# Mutating a nanobody against a GIY-YIG nuclease family protein

The target was a GIY-YIG nuclease family protein from Adlercreutzia mucosicola, possibly a single domain of it, and the binder was a nanobody (VHH).

Target sequence: MYVLECVDGSLYTGYAVDVQARLAVHNAGRGAKYTRARLPVSLLAFAEFPTKHDAMHAEYVFKQLTRNEKDALLARASHSSLAEALAELLG

Starting design: QVQLAESGGGLVQAGGSLRLSCAASGRTSSLTRMGWFRQAPGKERDFVAGIDLQLRSTYYADSVKGRFTITRDNYKNTLYLQMDSLKPEDTAVYYCKGLEYLPRTGTNAQVWGQGTLVTVSS

This is the structural model for those sequences.
Amino acid sequence: MYVLECVDGSLYTGYAVDVQARLAVHNAGRGAKYTRARLPVSLLAFAEFPTKHDAMHAEYVFKQLTRNEKDALLARASHSSLAEALAELLG
Amino acid sequence: QVQLAESGGGLVQAGGSLRLSCAASGRTSSLTRMGWFRQAPGKERDFVAGIDLQLRSTYYADSVKGRFTITRDNYKNTLYLQMDSLKPEDTAVYYCKGLEYLPRTGTNAQVWGQGTLVTVSS
């Protein structure tokens, strides 16, 4: 899963096998409707998971967080990994 | 690390002007984006204006277009927000924000200033 910051500071969460390739798709205007209206986008964090199911679950859990909770988790991810930060939240 | 410090807030009458400053220090060459956000009491933090430092392009919220101007002094590493034709609705704490690129991970860290209060009286 990955987290982007849009030009207006809003957050976008998705999943991809190649996050850098997906970022390029977003910035080319070929991504989601939400990001196409809010270009350019910047990568804040990403996490790799063993399965697509695990990545989708992590995305779902992250999307349920408040903005304050998301920002706190992203701040921790800049010093460690997003996967570790999410696991501590879920544990 | 990058640190951001805002200044220039204060009390101004409707129709007046203010200029906010945001001094950046530390690893400022790592900045990829800078901008201004504001938060009125009881409201969420809203985007005001931003500069993409790689594209050298500026962006404005619809509510401030034509009244606010964002600029940057590269030599001083200082971001400015010129606020003209101020309205009581512009009353908020104004925050400077940056994105610091982290080459080790290929990600950007959000950096926030402490905020400066702007009060616009009617």
């Amino acid at each position: 899963m990955y987290v982007l910051e849009c030009v207006d500071g809003s957050l976008y969460t998705g999943y991809a096998v190649d996050v850098q390739a997906r970022l390029a798709v977003h910035n080319a205007g070929r991504g989601a409707k939400y990001t196409r209206a809010r270009l350019p986008v910047s990568l804040l964090a990403f996490a790799e998971f063993p399965t697509k199911h695990d990545a989708m679950h992590a995305e779902y859990v992250f999307k349920q967080l408040t903005r304050n909770e998301k920002d706190a988790l992203l701040a921790r991810a800049s010093h460690s990994s997003l996967a570790e930060a999410l696991a501590e939240l879920l544990g | 690390q990058v640190q951001l410090a805002e200044s220039g807030g204060g009390l101004v009458q409707a129709g007046g002007s203010l200029r906010l400053s945001c001094a950046a220090s530390g690893r400022t060459s790592s900045l990829t984006r800078m901008g201004w956000f504001r938060q009125a009491p009881g409201k969420e933090r809203d985007f005001v204006a931003g500069i993409d430092l790689q594209l050298r392009s500026t962006y404005y919220a619809d509510s401030v277009k034509g009244r606010f101007t964002i600029t940057r002094d590269n030599y001083k590493n200082t971001l400015y927000l010129q606020m003209d034709s101020l309205k009581p609705e512009d009353t908020a704490v104004y925050y400077c924000k940056g994105l610091e690129y982290l080459p080790r991970t290929g990600t950007n860290a959000q950096v926030w200033g402490q905020g400066t209060l702007v009060t616009v009286s009617s």

All structures and effects on binding were computed, and are best read as plausible estimates rather than measurements. Residues are numbered sequentially along each chain, not by an antibody scheme.

The starting design lay across target strands and their adjoining loops. In CDR1, Arg33 formed a salt bridge with target Glu5 and hydrogen bonds to Ser42 and the backbone of Cys6 and Pro40. CDR2 residues Asp52, Leu55 and Tyr59 gathered around target Pro40, while framework Phe37 and Phe47 rested against the loop at target Asp8. In CDR3, Lys97 and Leu99 met target Glu5, and Thr107, Asn108 and Gln110 lined the strand carrying target Leu43 and Leu44.

Each candidate carried one mutation and was compared with the working design, the best up to that point.

## 1. p.Gly106Gln

With p.Gly106Gln in CDR3, the binder was predicted to bind better. Glycine had only grazed target Gln20 and Leu43, whereas glutamine settled against Gln20, presumably adding contact surface where there had been no side chain. This candidate became the working design.

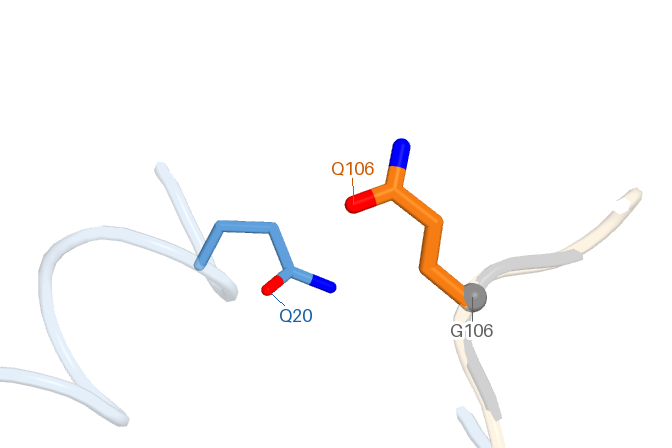
The p.Gly106Gln site beside target Gln20, with the old residue in gray, the new side chain in orange and target residues in blue. The close-ups each come from a single predicted structure, whose polar contacts are dashed; the text counts only contacts that most of the models share.

## 2. p.Arg33Val

Applied to the working design, p.Arg33Val was predicted to be highly detrimental to binding. Valine scarcely reached target Ser42 and replaced none of arginine's bonds to Glu5, Ser42 or the backbone. Binder Asp52 and Leu55 also left target Pro40, and binder Gln110 traded a hydrogen bond with target Asp71 for one with Glu5. Arginine's reach and charge appeared to support neighbouring contacts as well as its own.

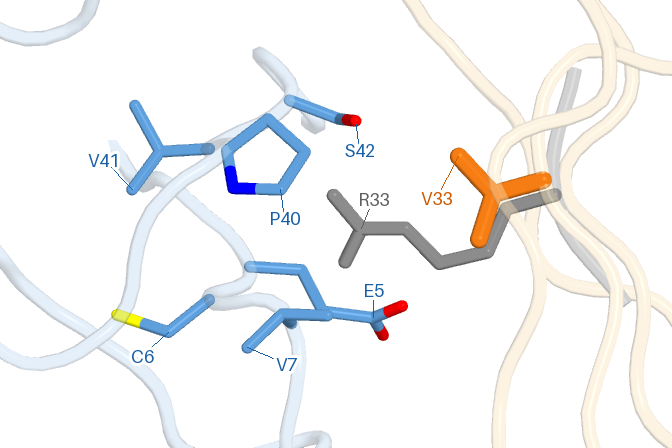
The p.Arg33Val site with target Glu5, Cys6, Pro40 and Ser42.

## 3. p.Arg33Ser

The p.Arg33Ser candidate was expected to bind more weakly than the working design. Serine can form hydrogen bonds, but it made no stable contact with the target, probably because it was too short. Binder Gln110 engaged target Glu5, while binder Leu99 lost it and Asp52 lost target Pro40. Arg33 was retained.

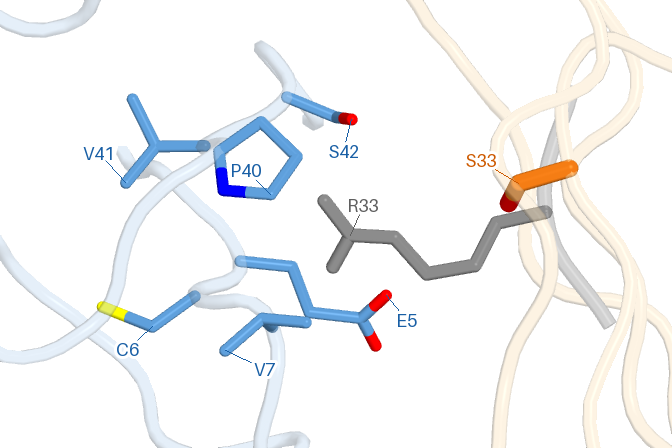
The p.Arg33Ser site with target Glu5, Cys6, Pro40 and Ser42.

## 4. p.Gln110Arg

The p.Gln110Arg candidate brought neither gain nor loss in predicted binding. Glutamine had touched target Leu44 and hydrogen-bonded to helical Asp71. Arginine kept the Leu44 contact, reached Glu5 and formed a salt bridge with Asp71, but lay near the like charge of target Arg67. Binder Arg33 also lost its salt bridge to Glu5. These changes may have cancelled, and Gln110 stayed.

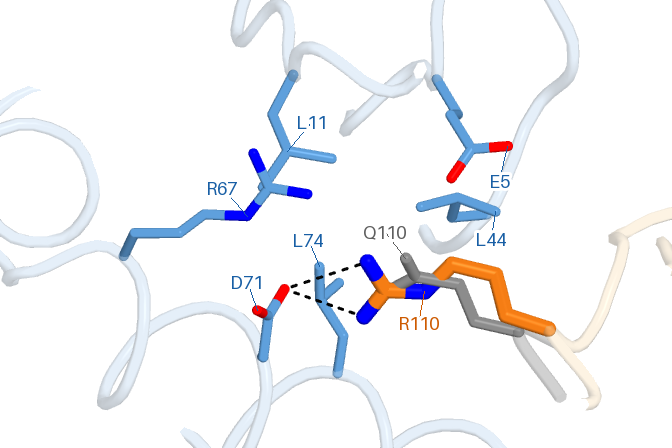
The p.Gln110Arg site with target Glu5, Leu44, Arg67 and Asp71.

## 5. p.Gln110Asp

Benchmarked against the working design, p.Gln110Asp came out lower in predicted binding. Aspartate gave up the contacts with target Leu44 and Asp71 and placed a negative charge near Glu5. Binder Arg33 lost its salt bridge and its bonds to the backbone of Cys6 and Pro40. A short acid seemed poorly suited to a site flanked by target carboxylates.

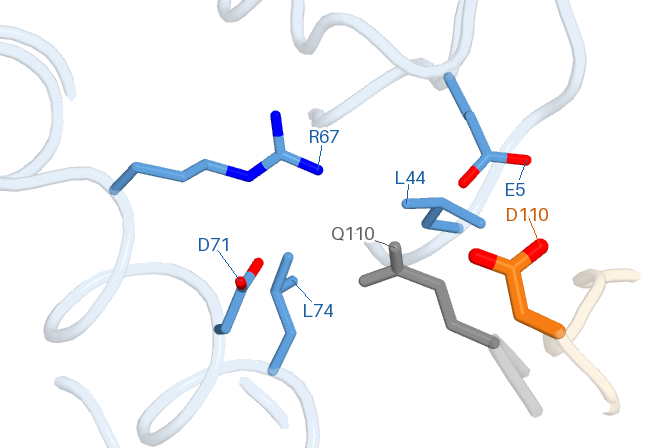
The p.Gln110Asp site with target Glu5, Leu44, Arg67 and Asp71.

## 6. p.Arg33Glu

The binder with p.Arg33Glu was predicted to bind far less avidly than the working design. It could not be placed reliably on the target, so its contacts could not be interpreted. Charge reversal was a plausible cause, since glutamate would repel target Glu5 and could not donate arginine's hydrogen bonds to the backbone.

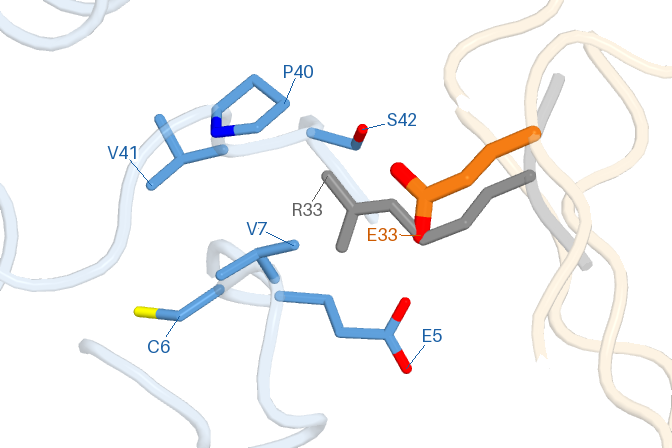
The p.Arg33Glu site with target Glu5, Cys6, Pro40 and Ser42.

## 7. p.Asn108Met

As for p.Asn108Met, the binder ended up with weaker predicted binding. Asparagine had bonded to the backbone of target Leu43 through both its main chain and its side chain, and methionine kept only the main-chain bond. Binder Leu102 gained contact with target Ser78, but Asp52 and Leu55 left target Pro40. The strand's exposed backbone probably favored a polar partner.

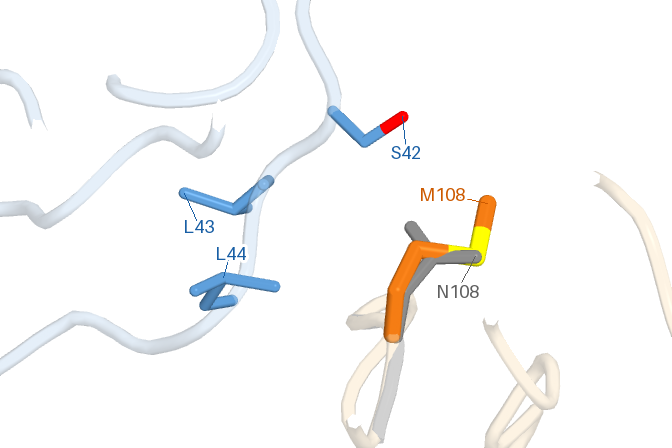
The p.Asn108Met site with target Ser42, Leu43 and Leu44.

## 8. p.Asn108Gln

In the same binder, p.Asn108Gln was predicted to be beneficial for binding. Glutamine, a methylene longer than asparagine, hydrogen-bonded to target Ser42 and the Leu43 backbone. It also lay against Leu44, to which the main-chain pairing shifted.

Binder Arg33 exchanged its bond to target Ser42 for one to the Glu5 backbone. Binder Phe47 reached target Val7 and binder Leu99 reached Leu44, while Thr107 left Leu43 and Leu44. The longer amide appeared to allow a better fit along the strand, and this candidate became the working design.

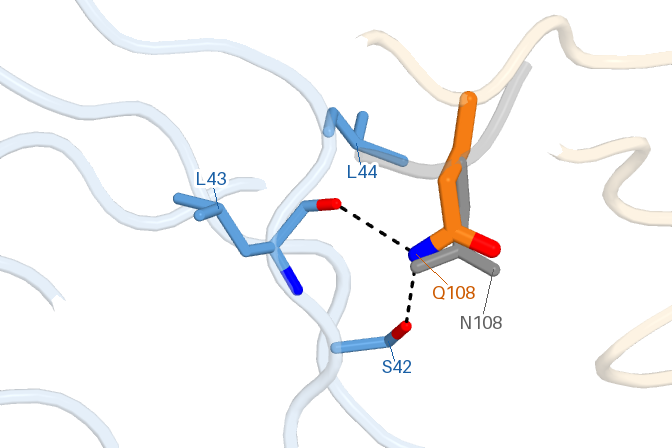
The p.Asn108Gln site with target Ser42, Leu43 and Leu44.

## 9. p.Gln108Asp

The p.Gln108Asp candidate was expected to bind much more weakly than the new working design. Aspartate lost glutamine's side-chain bonds, and its main chain paired with target Leu43 instead of Leu44. Binder Leu99 left Leu44, and binder Thr105 lost a hydrogen bond to the backbone of target Ser78. A shorter side chain without a hydrogen-bond donor apparently could not hold the arrangement seen with glutamine.

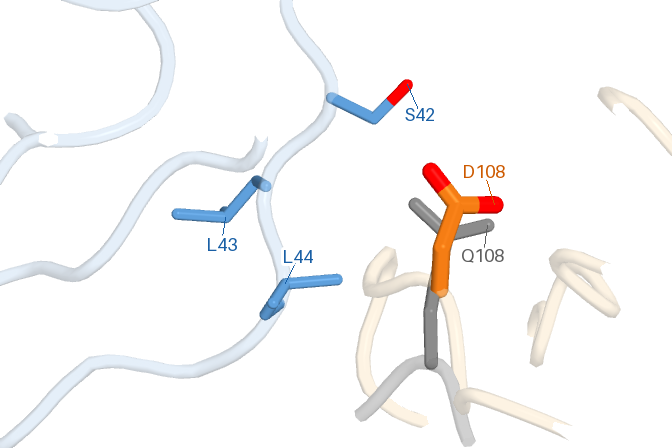
The p.Gln108Asp site with target Ser42, Leu43 and Leu44.

## 10. p.Gln108Ser

The p.Gln108Ser candidate showed a large loss in predicted binding. Serine likewise kept only a main-chain bond to target Leu43, and the same contacts of binder Leu99 and Thr105 disappeared. Because serine is uncharged and can donate a hydrogen bond, the result suggested that reach mattered alongside polarity. Gln108 was retained.

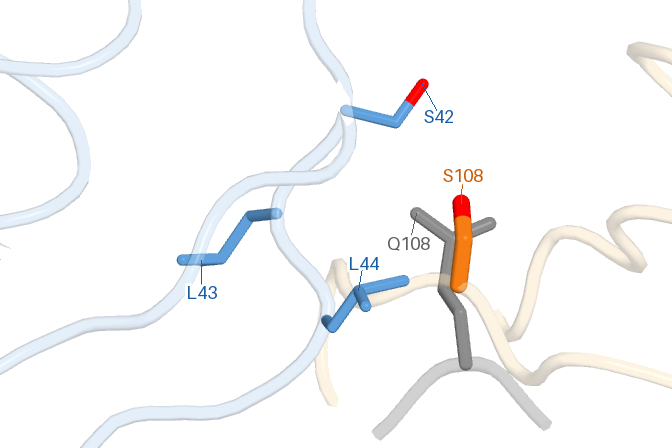
The p.Gln108Ser site with target Ser42, Leu43 and Leu44.

## 11. p.Thr107Met

Set against the working design, p.Thr107Met placed lower for predicted binding. Threonine had sat against target Ala45 and Ser78, and methionine extended further to helical Leu74 and Ala77. However, binder Thr105 lost its contacts with target Ser78 and His79, including the backbone hydrogen bond. The added bulk may have displaced this part of CDR3 from the helix.

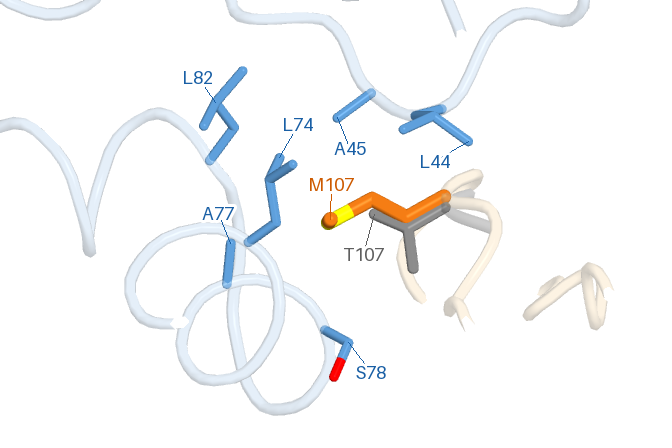
The p.Thr107Met site with target Ala45, Leu74, Ala77 and Ser78.

## 12. p.Arg33Ile

With p.Arg33Ile, the binder was expected to bind far less avidly than the working design. Isoleucine merely brushed target Pro40 and Ser42, replacing neither the Glu5 salt bridge nor the bonds to the backbone. Binder Thr107 gained contacts along the strand, but Leu99 left target Leu44 and Thr105 left Ser78. As with valine, a hydrophobic side chain seemed unable to serve this polar site.

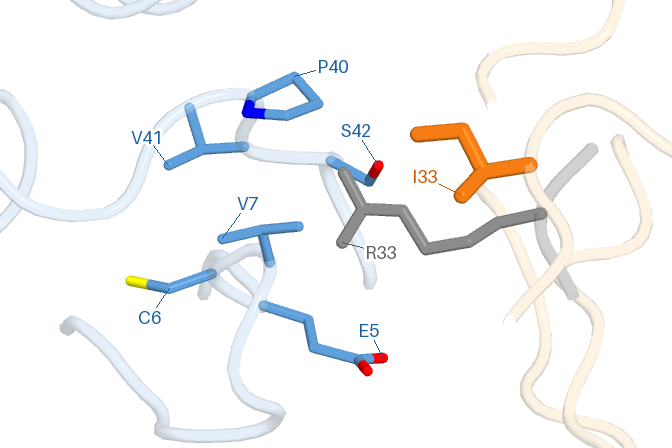
The p.Arg33Ile site with target Glu5, Cys6, Pro40 and Ser42.

## 13. p.Tyr59Trp

As for p.Tyr59Trp in CDR2, the binder came out worse in predicted binding. Tyrosine and the larger tryptophan both lay against target loop residues Val7 and Pro40, so the contacts did not explain the difference. Tyr59 stayed.

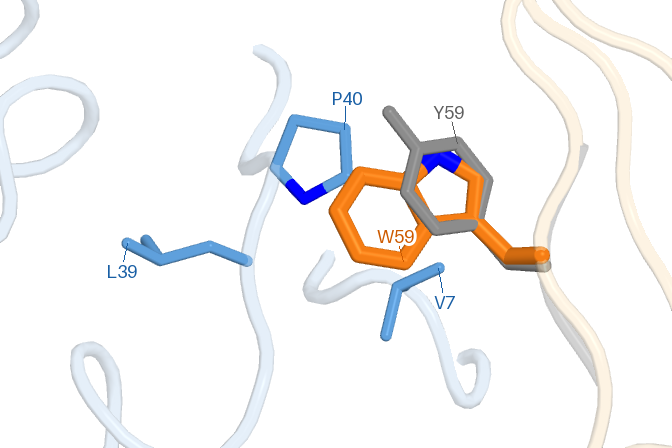
The p.Tyr59Trp site with target Val7 and Pro40.

## 14. p.Asp52Leu

Introduced into CDR2, p.Asp52Leu was predicted to be strongly detrimental to binding. Leucine made fuller contact with target Pro40, which aspartate had only skimmed, but the whole binder shifted. Its Arg33 lost bonds to the backbone of target Glu5 and Pro40 and engaged Val7 instead. Binder Phe37 left target Asp8, and binder Glu44 bonded to the Arg67 backbone. The local hydrophobic gain appeared to come at the expense of the wider interface.

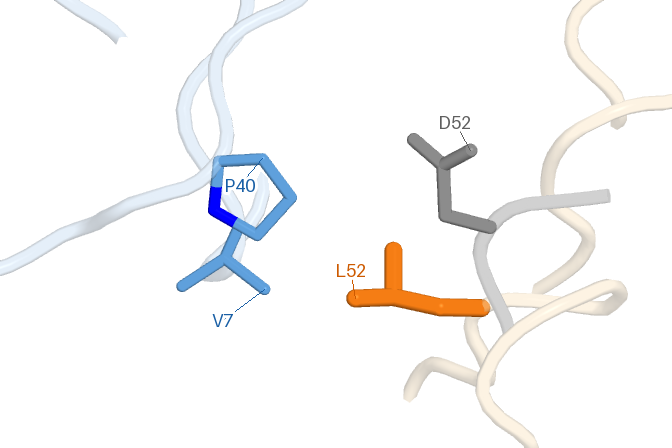
The p.Asp52Leu site with target Val7 and Pro40.

## 15. p.Leu102Arg

The p.Leu102Arg candidate was expected to bind about as tightly as the working design. Leucine had rested against target Ser78, and arginine hydrogen-bonded to it instead. The bond to target Ser42 passed from binder Gln108 to Arg33. Either kind of contact with Ser78 seemed adequate, and Leu102 was kept.

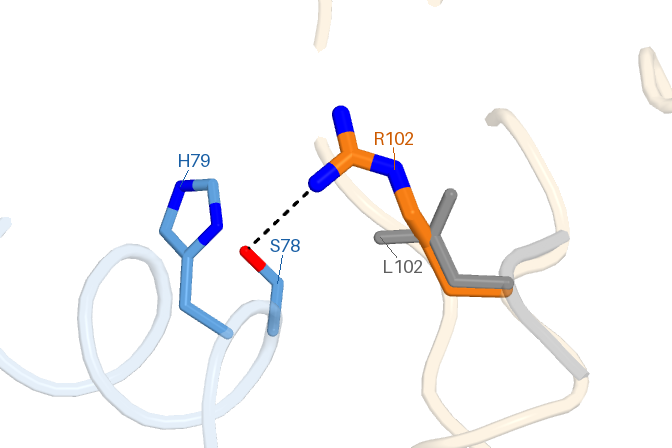
The p.Leu102Arg site with target Ser78 and His79.

## 16. p.Gln110Met

The p.Gln110Met candidate gave much poorer predicted binding. In this working design, glutamine hydrogen-bonded to both target Arg67 and Asp71, whereas methionine only lay against Leu44. Binder Phe47 also lost target Val7, Leu99 lost Leu44, and Arg33 lost the Glu5 backbone. An amide can both donate and accept hydrogen bonds, which probably suited the oppositely charged pair as a nonpolar chain could not.

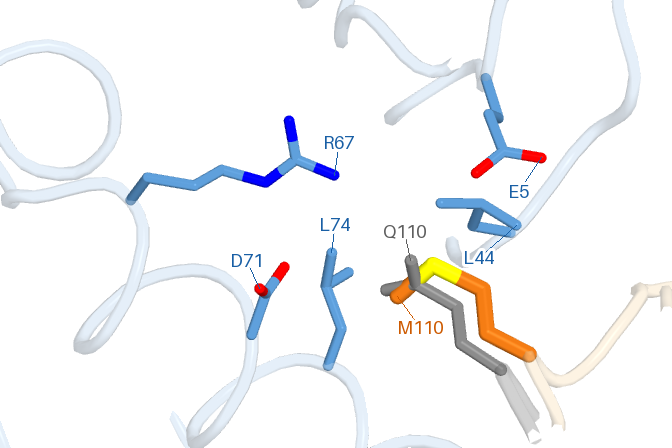
The p.Gln110Met site with target Leu44, Arg67 and Asp71.

## 17. p.Leu102Gly

Compared with the working design, p.Leu102Gly fell far lower in predicted binding. Glycine retained little of leucine's contact with target Ser78, and binder Thr105 lost its hold on Ser78 and His79. Since arginine had been tolerated, the position seemed to need a substantial side chain, though not necessarily a hydrophobic one. Glycine may also have made the loop too flexible.

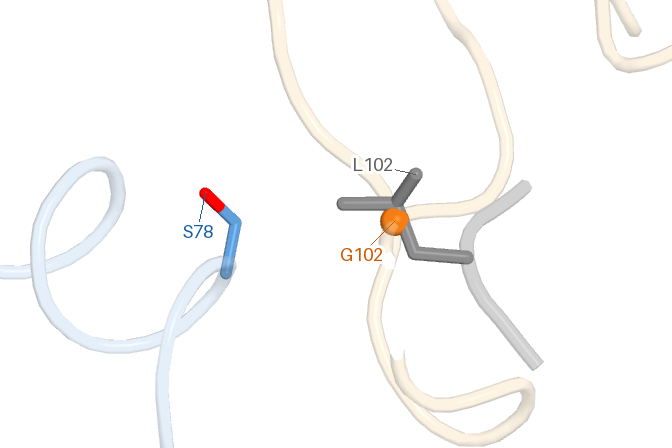
The p.Leu102Gly site with target Ser78.

## The final design and what the target favored

The best design overall was candidate 8, which carried p.Gly106Gln and p.Asn108Gln. It was predicted to bind better than the starting design, with moderate confidence in the modelled interface.

Final design: QVQLAESGGGLVQAGGSLRLSCAASGRTSSLTRMGWFRQAPGKERDFVAGIDLQLRSTYYADSVKGRFTITRDNYKNTLYLQMDSLKPEDTAVYYCKGLEYLPRTQTQAQVWGQGTLVTVSS

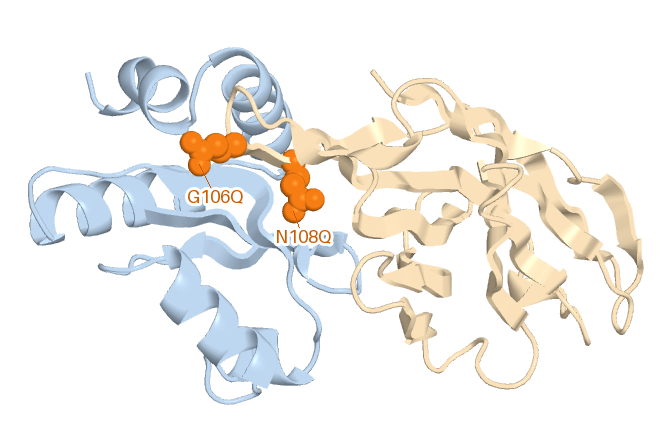
The final complex, with the target in pale blue, the binder in pale orange and the side chains changed by p.Gly106Gln and p.Asn108Gln as orange spheres.

The predictions favored long polar side chains at the core of the interface. Binder position 33 called for arginine, which paired with target Glu5 and bonded to the nearby backbone. Position 108 did best with glutamine, spanning target Ser42 to Leu44. Position 110 suited a long hydrogen-bond donor facing target Asp71, with glutamine and arginine about equal when compared. Glutamine was also preferred to glycine at 106, although its contact with target Gln20 was not evident in the final interface.

Around this core, the predictions favored keeping Asp52 and Tyr59 near target Pro40. At the target helix, they favored a compact threonine at 107 and leucine or arginine at 102, which left binder Thr105 against Ser78 and His79. They argued against acidic or nonpolar residues at 33, 108 and 110, serine at 33 and 108, and glycine at 102. Extra hydrophobic bulk at 52, 59 or 107 was also disfavored, even where it added local contact.